# A nanobody against a bacterial cold shock domain

The starting design was a nanobody modelled with its CDR3 loop lying across the strands of a bacterial cold shock domain-containing protein.

Target sequence: MASTNGTVKRLVSDKGFGFVAAADGNEYFFHQSSCAVPFDQLREGDSVTFETGQGPKGPRAENVRKSGS

Starting nanobody: QVQLVESGGGSVQPGESLRLSCQASGRIDDLEAVAWYRQAPGKQRELVARISSSGSTYYGDSAWGRFTISRDNTRNTVYLQMTSLNVEDTAVYYCNGFSVEGGSYEGLHDYWGRGTQVTVSS

Co-folded model of the target and the binder:
């Protein structure tokens, strides 16, 4: 219910993290441990759904999963 | 600024164990993840293990089944326990960490230690 839609904006694949740009105009960091799909299946530009959370120094995306099933 | 200082390296024989330590000058909890990388002479640097701020661990192919990454937030330290060492594990081992201020890539700060030498020889 508290899901947010967005697009994978950037991936730093060799270090296991990335950033999503949300429809609300904000960006969110995510670590691969917060992905509901295998991280290596994500590509920049993919549509995703996620929940917002808080990390050590700012907002984070959690439970990141591809949109459109 | 976060400084990362590695220790625990040395010379050992095949089959022996070593534990590496990476101590942070700031709160290690402020880092999104801490990782160990290694680089042998003439080879590219490769991921050995990574531990996230939530405690999730990830291991590179070279470490699988033999190495364990862990952290102690009260001591601001991340450990790499290495067992069953062989000559192919000879390398300089580097500690890496990063933080993300805010939610965007522009807030990414990446930190590297100077490395600690591990030598495995008979």

Residues are numbered sequentially along each chain, without an antibody numbering scheme. Structures and effects on binding are computed estimates, presumably reasonable but never measured.

The binder's F98, V100, Y105 and L108 covered an aromatic patch formed by target F17, F19 and F29. CDR1 lay beside target K57 and R60, and CDR2 beside target H31 and Q32. Each trial mutated the parent, meaning the best design up to that point.

## CDR3 and the neighbouring loops

In trial 1, N96I and G102Y, applied to this binder, yielded a much looser predicted binder. Both lay in CDR3: N96 had only grazed target K15, whereas G102 had hydrogen bonded through its backbone to target K57 and R60. The variant could not be placed reliably. A tyrosine may crowd so close a backbone approach, although neither mutation was tested alone.

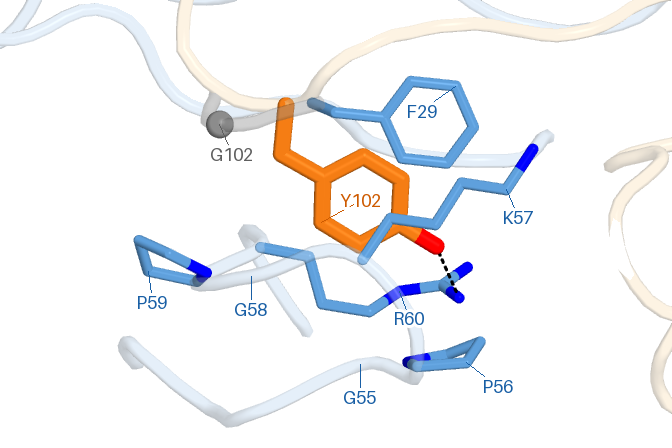
G102Y near target K57 and R60, with the old side chain gray, the new one orange and target residues blue. Each close-up shows one of several predicted models, with close polar atoms joined by dashes; the text counts only contacts that most of the models share.

In trial 2, the D30Y and S56N changes were predicted to be roughly neutral for binding. In CDR1, Y30 kept the aspartate's packing on target K57 and added a backbone hydrogen bond to it, while N56 in CDR2 settled against target S33. The salt bridge to target K57 passed from binder E101 to E32, suggesting a redistribution of contacts with little net gain. The parent was kept.

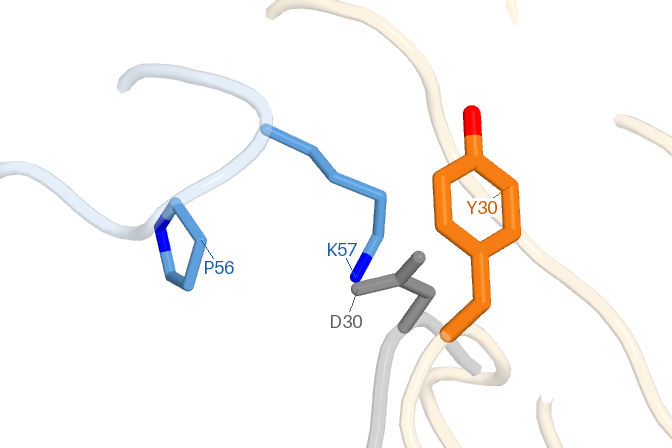
D30Y beside target P56 and K57.

In terms of predicted binding, trial 3, E32Y with S104V, was a large step backward, with no dependable pose. E32 in CDR1 had packed on target F29, P56 and R60 and formed a salt bridge with that arginine, and S104 in CDR3 had rested on target E27. Tyrosine cannot supply the charge, and valine puts a nonpolar branch beside a carboxylate, so either could have contributed.

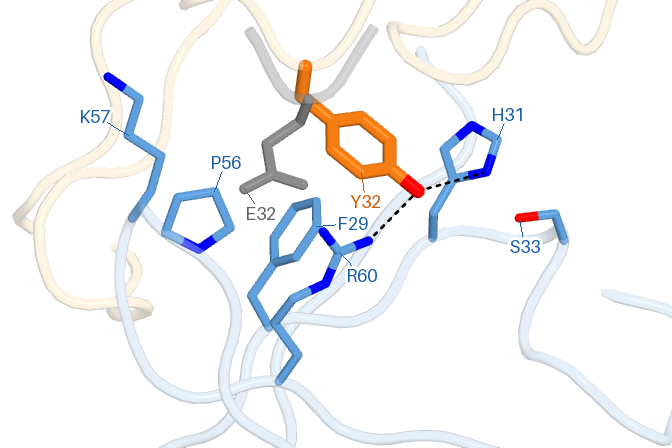
E32Y among target F29, P56 and R60.

Trial 4, S54N with S104G, yielded a predicted binder about equivalent to the parent and was not carried forward. Position 54 in CDR2 only brushed target S33 before and after. G104 gave up the serine's packing on target E27, but binder Y105 gained a backbone hydrogen bond to that glutamate while losing contact with target V12. The serine side chain thus appeared dispensable.

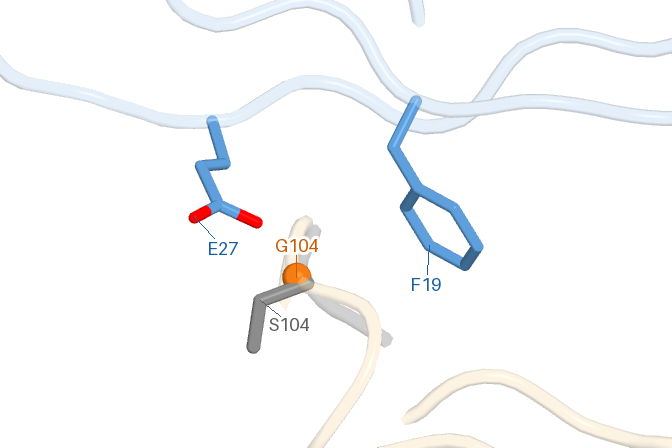
S104G near target F19 and E27.

## The aromatic patch

The V100L and S104T changes of trial 5 were predicted to hurt binding. V100 had packed on target F19 and F29 while its backbone hydrogen bonded to target R60. Leucine is also hydrophobic but reaches farther, and threonine adds a branch beside target E27. The pose was too uncertain to show which mattered.

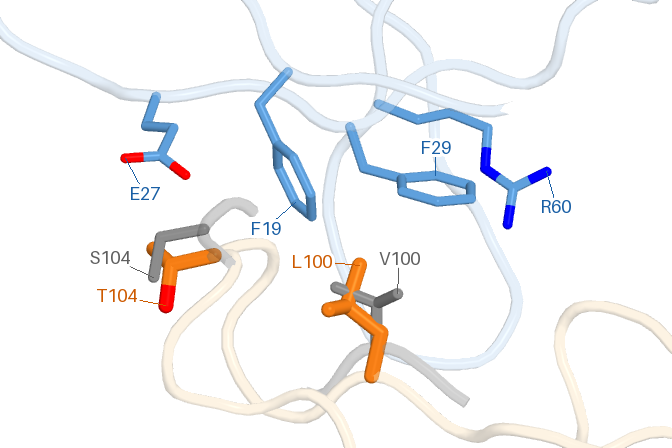
V100L and S104T with target F19, E27, F29 and R60.

In trial 6, S56N with V100L was likewise a step backward in predicted binding, again without a reliable pose. S56 had scarcely reached target S33, and its replacement had been tolerated in trial 2. Suspicion therefore fell on the leucine, which may not fit against the target's rings while keeping the backbone bond.

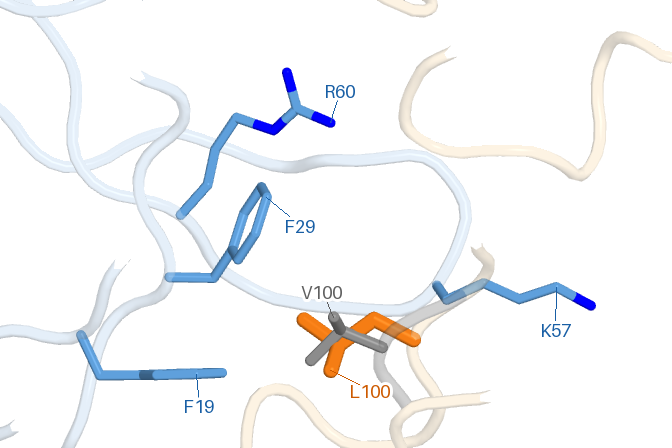
V100L near target F19, F29 and R60.

Trial 7, V100P with L108A, yielded a far looser predicted binder that could not be confidently positioned. Proline restricts the backbone and lacks an amide hydrogen, while alanine probably falls short of target F17, on which L108 had rested. Both mutations plausibly weakened CDR3's cover of the patch.

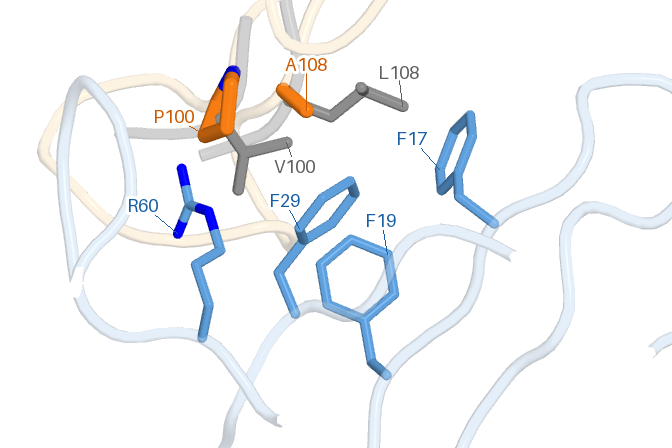
V100P and L108A near target F17, F19 and F29, with the variant laid onto the parent's pose.

## The rim of the site

The R50Q and Y58A changes of trial 8, both in CDR2, were predicted to help binding. Q50 kept the arginine's hydrogen bonds to target Q32 and the backbone of target K15, lost its packing on that lysine, and added a hydrogen bond to target H31. A58 largely gave up the tyrosine's contact with target Q32. A neutral amide may suit this polar edge better than a positive charge beside a lysine, though the credit belongs to the pair. Both mutations were carried forward.

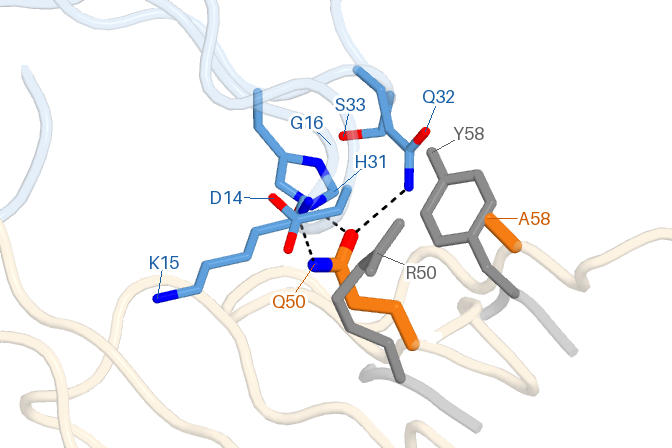
R50Q and Y58A near target K15, H31 and Q32.

In terms of predicted binding, trial 9, D30W with L108W, was a large improvement. W30 traded the aspartate's salt bridge with target K57 for a backbone hydrogen bond and still packed on that lysine, which now paired with binder E32. Where L108 had packed on target F17 alone, W108 also covered target V12 and K15. Broad indole rings suit both hydrophobic surfaces and the aliphatic stems of lysines, which may explain the joint gain. This variant became the parent.

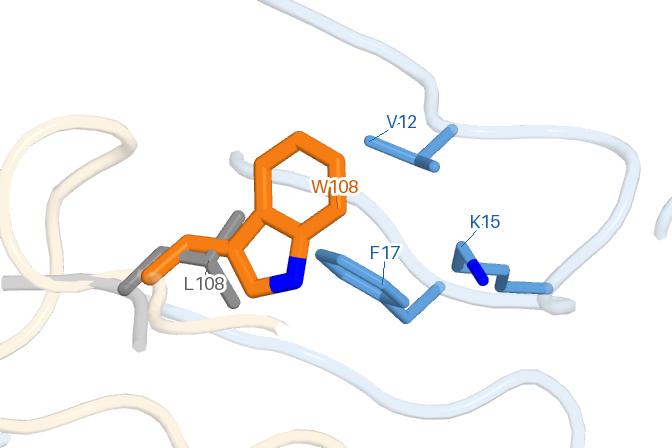
L108W against target V12, K15 and F17.

## The CDR3 backbone

Trial 10, L31P with G102S, yielded a much looser predicted binder with no trustworthy pose. L31 had made only glancing contact with target K57, but proline could distort CDR1. Even a small serine at 102 might obstruct the backbone bonds to target K57 and R60.

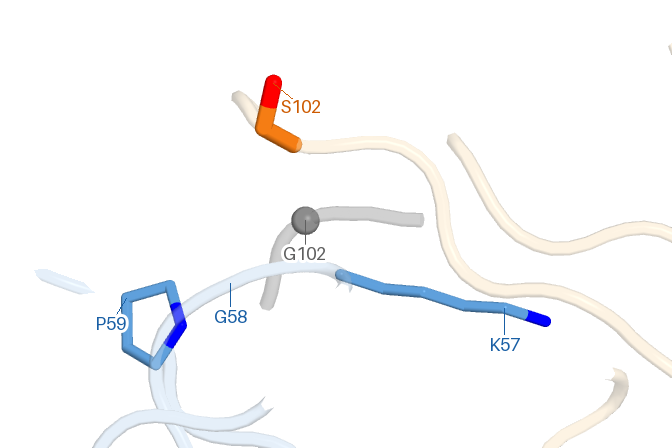
G102S beside target K57, G58 and P59.

The E101G and G103D changes of trial 11 were predicted to hurt binding severely, and left the placement uncertain. E101 hardly contacted target K57 in this parent, whereas G103 paired backbone to backbone with target Y28 and F29. Aspartate could disturb that strand-like pairing and bring negative charge close to target E27.

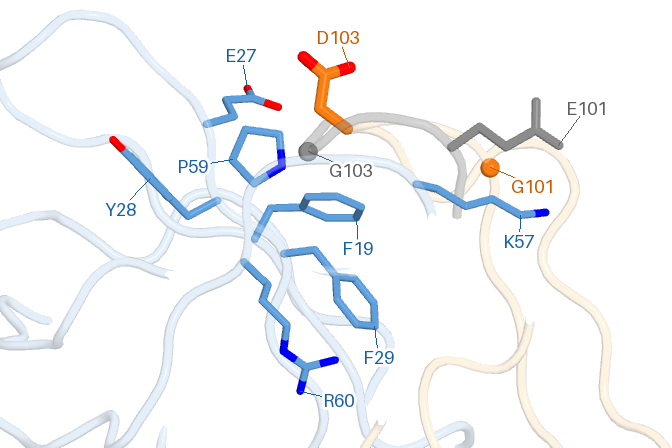
G103D and E101G near target E27, Y28, F29 and K57.

In trial 12, A58Y with V100L was a large step backward in predicted binding. It restored the tyrosine that had packed on target Q32 and again lengthened the side chain over target F19 and F29. No reliable pose emerged, as with the earlier L100 variants, although the reversion may have added to the loss.

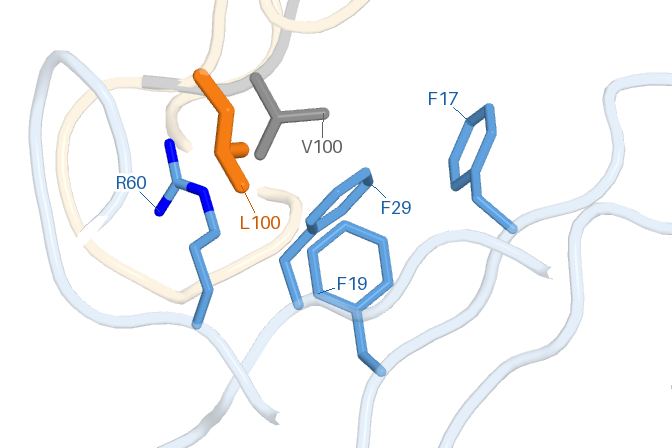
V100L near target F17, F19, F29 and R60.

Trial 13, W30D with G102P, yielded a far looser predicted binder whose position was unresolved. It removed the indole from target K57 and stiffened the CDR3 backbone that bonded to the same lysine. Since D30 had supported a pose in earlier parents, the proline seemed the likelier disruption.

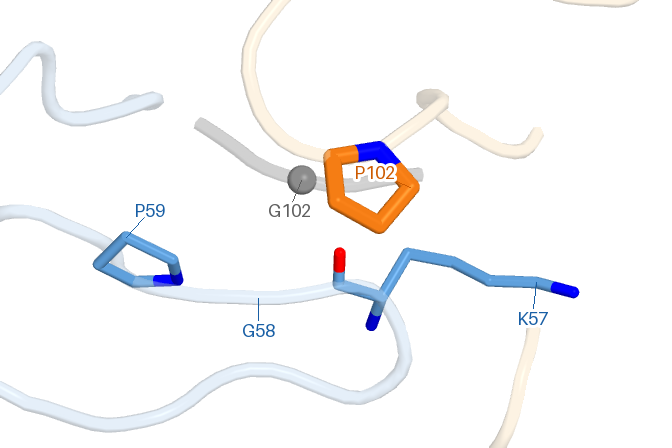
G102P beside target K57, G58 and P59.

## Side chains facing the target's phenylalanines

The F98W and V100Y changes of trial 14 were predicted to hurt binding greatly. F98 had packed on target F17 and F29, next to V100. Enlarging both may have overfilled the space above the patch, but there was no dependable pose to confirm this.

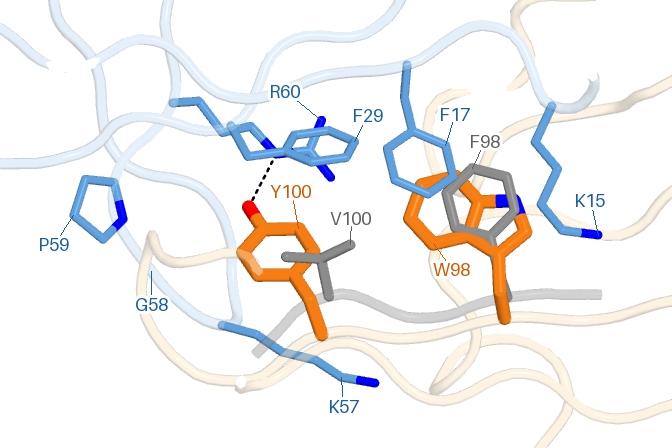
V100Y and F98W near target F17, F29 and R60.

In terms of predicted binding, trial 15, F98L with D110E, was a large step backward. Yet L98 still packed on target F17 and F29, and E110 in CDR3 kept the salt bridge with target K15. Elsewhere, binder W30 and E32 lost their polar bonds to target K57, and framework Y37 lost its hydrogen bond to target D14. Losing ring-to-ring packing may have mattered, but the contacts did not fully explain so large a drop.

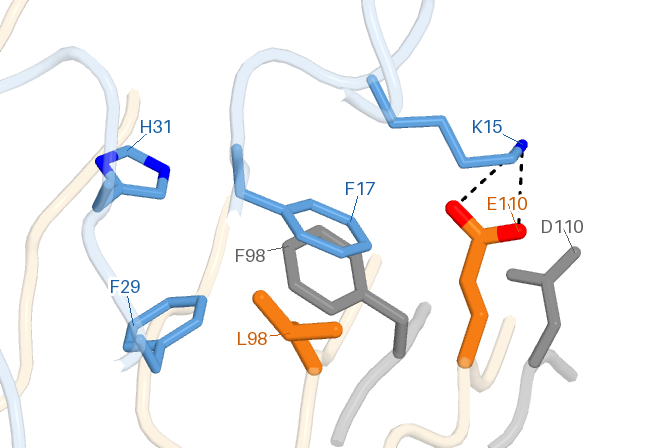
F98L and D110E with target K15, F17 and F29.

Trial 16, V100G with G102D, yielded a much looser predicted binder that could not be placed with confidence. It removed the side chain covering target F19 and F29 and added one where the backbone met target K57 and R60. Any attraction between aspartate and those basic residues apparently failed to compensate.

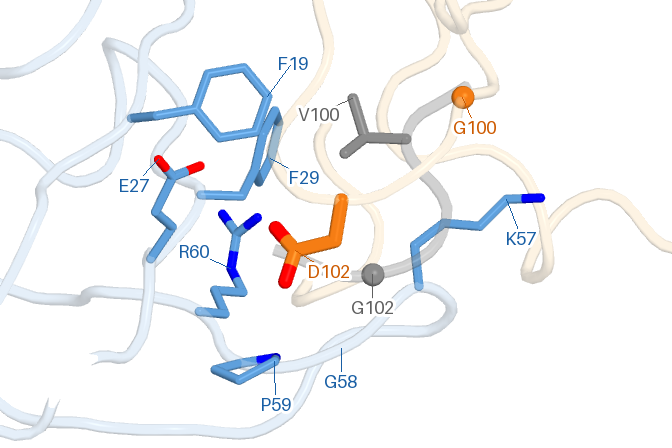
V100G and G102D near target F19, F29, K57 and R60.

The V100F and W108A changes of trial 17 were predicted to hurt binding sharply, again leaving the pose uncertain. Phenylalanine added bulk at the valine's site, while alanine removed the ring that had spanned target V12, K15 and F17. Crowding and lost coverage were both plausible causes.

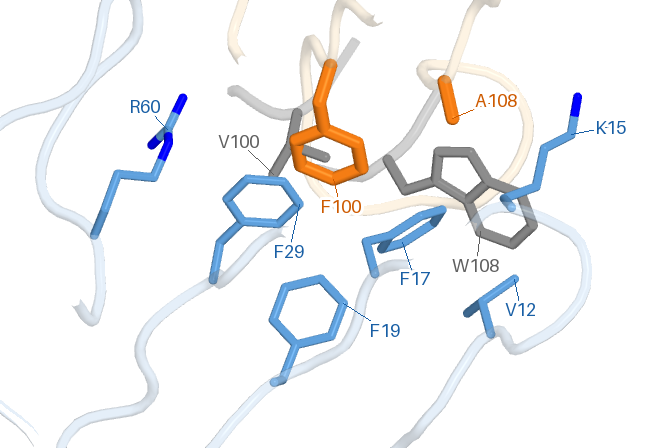
V100F and W108A near target V12, K15, F17, F19 and F29.

In trial 18, W30E with F98L was a large step backward in predicted binding, and the nanobody adopted a different pose. E30 made no lasting target contact, despite a charge complementary to target K57. L98 left target F29 and packed on target R10, F17 and F19, suggesting that the two lost rings had helped fix the orientation.

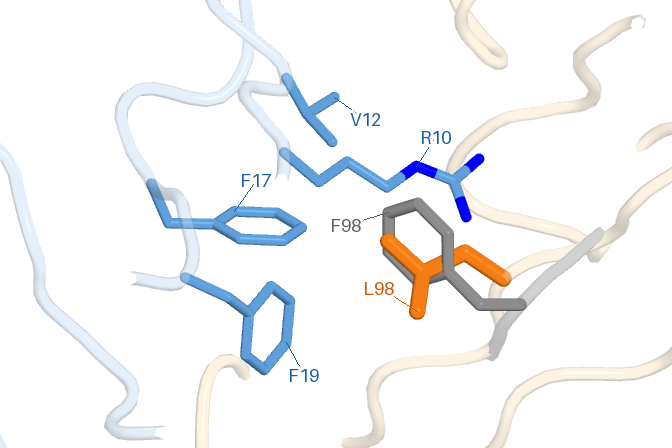
F98L near target R10, V12, F17 and F19, with the parent laid onto the new pose.

## What the target asks of a binder

The best design was that of trial 9, carrying D30W, R50Q, Y58A and L108W. It had a confidently modelled interface and was predicted to bind far better than the starting nanobody.

Final nanobody: QVQLVESGGGSVQPGESLRLSCQASGRIDWLEAVAWYRQAPGKQRELVAQISSSGSTAYGDSAWGRFTISRDNTRNTVYLQMTSLNVEDTAVYYCNGFSVEGGSYEGWHDYWGRGTQVTVSS

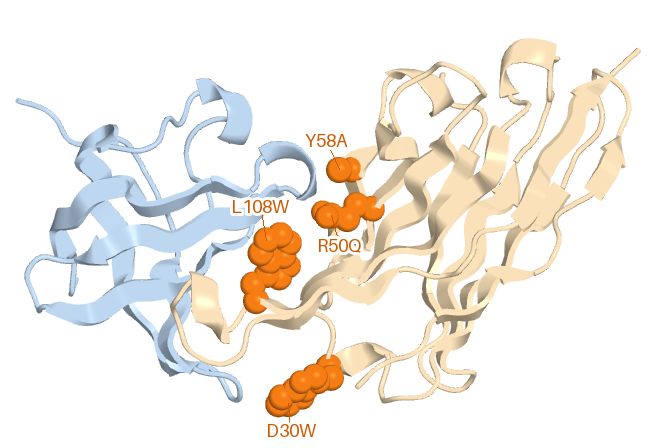
The final complex, with the target pale blue, the binder pale orange and the side chains that differ from the start as orange spheres.

Because mutations came in pairs, individual preferences remain inferences. The predictions favored a fitted hydrophobic cover for the target's aromatic patch, with phenylalanine at binder position 98, compact valine at 100, tyrosine at 105 and tryptophan at 108. They also favored glycines at 102 and 103, which let the binder's backbone hydrogen bond to the target.

At the rim, the favored binder placed W30 against target K57, acidic E32 by target K57 and R60, and D110 by target K15, with neutral Q50 accompanied by a small A58. Binder positions 54, 56 and 104 tolerated some variation. The predictions argued against resizing V100, replacing F98, adding side chains to the two glycines, putting proline in the contact loops, or cutting position 108 down to alanine.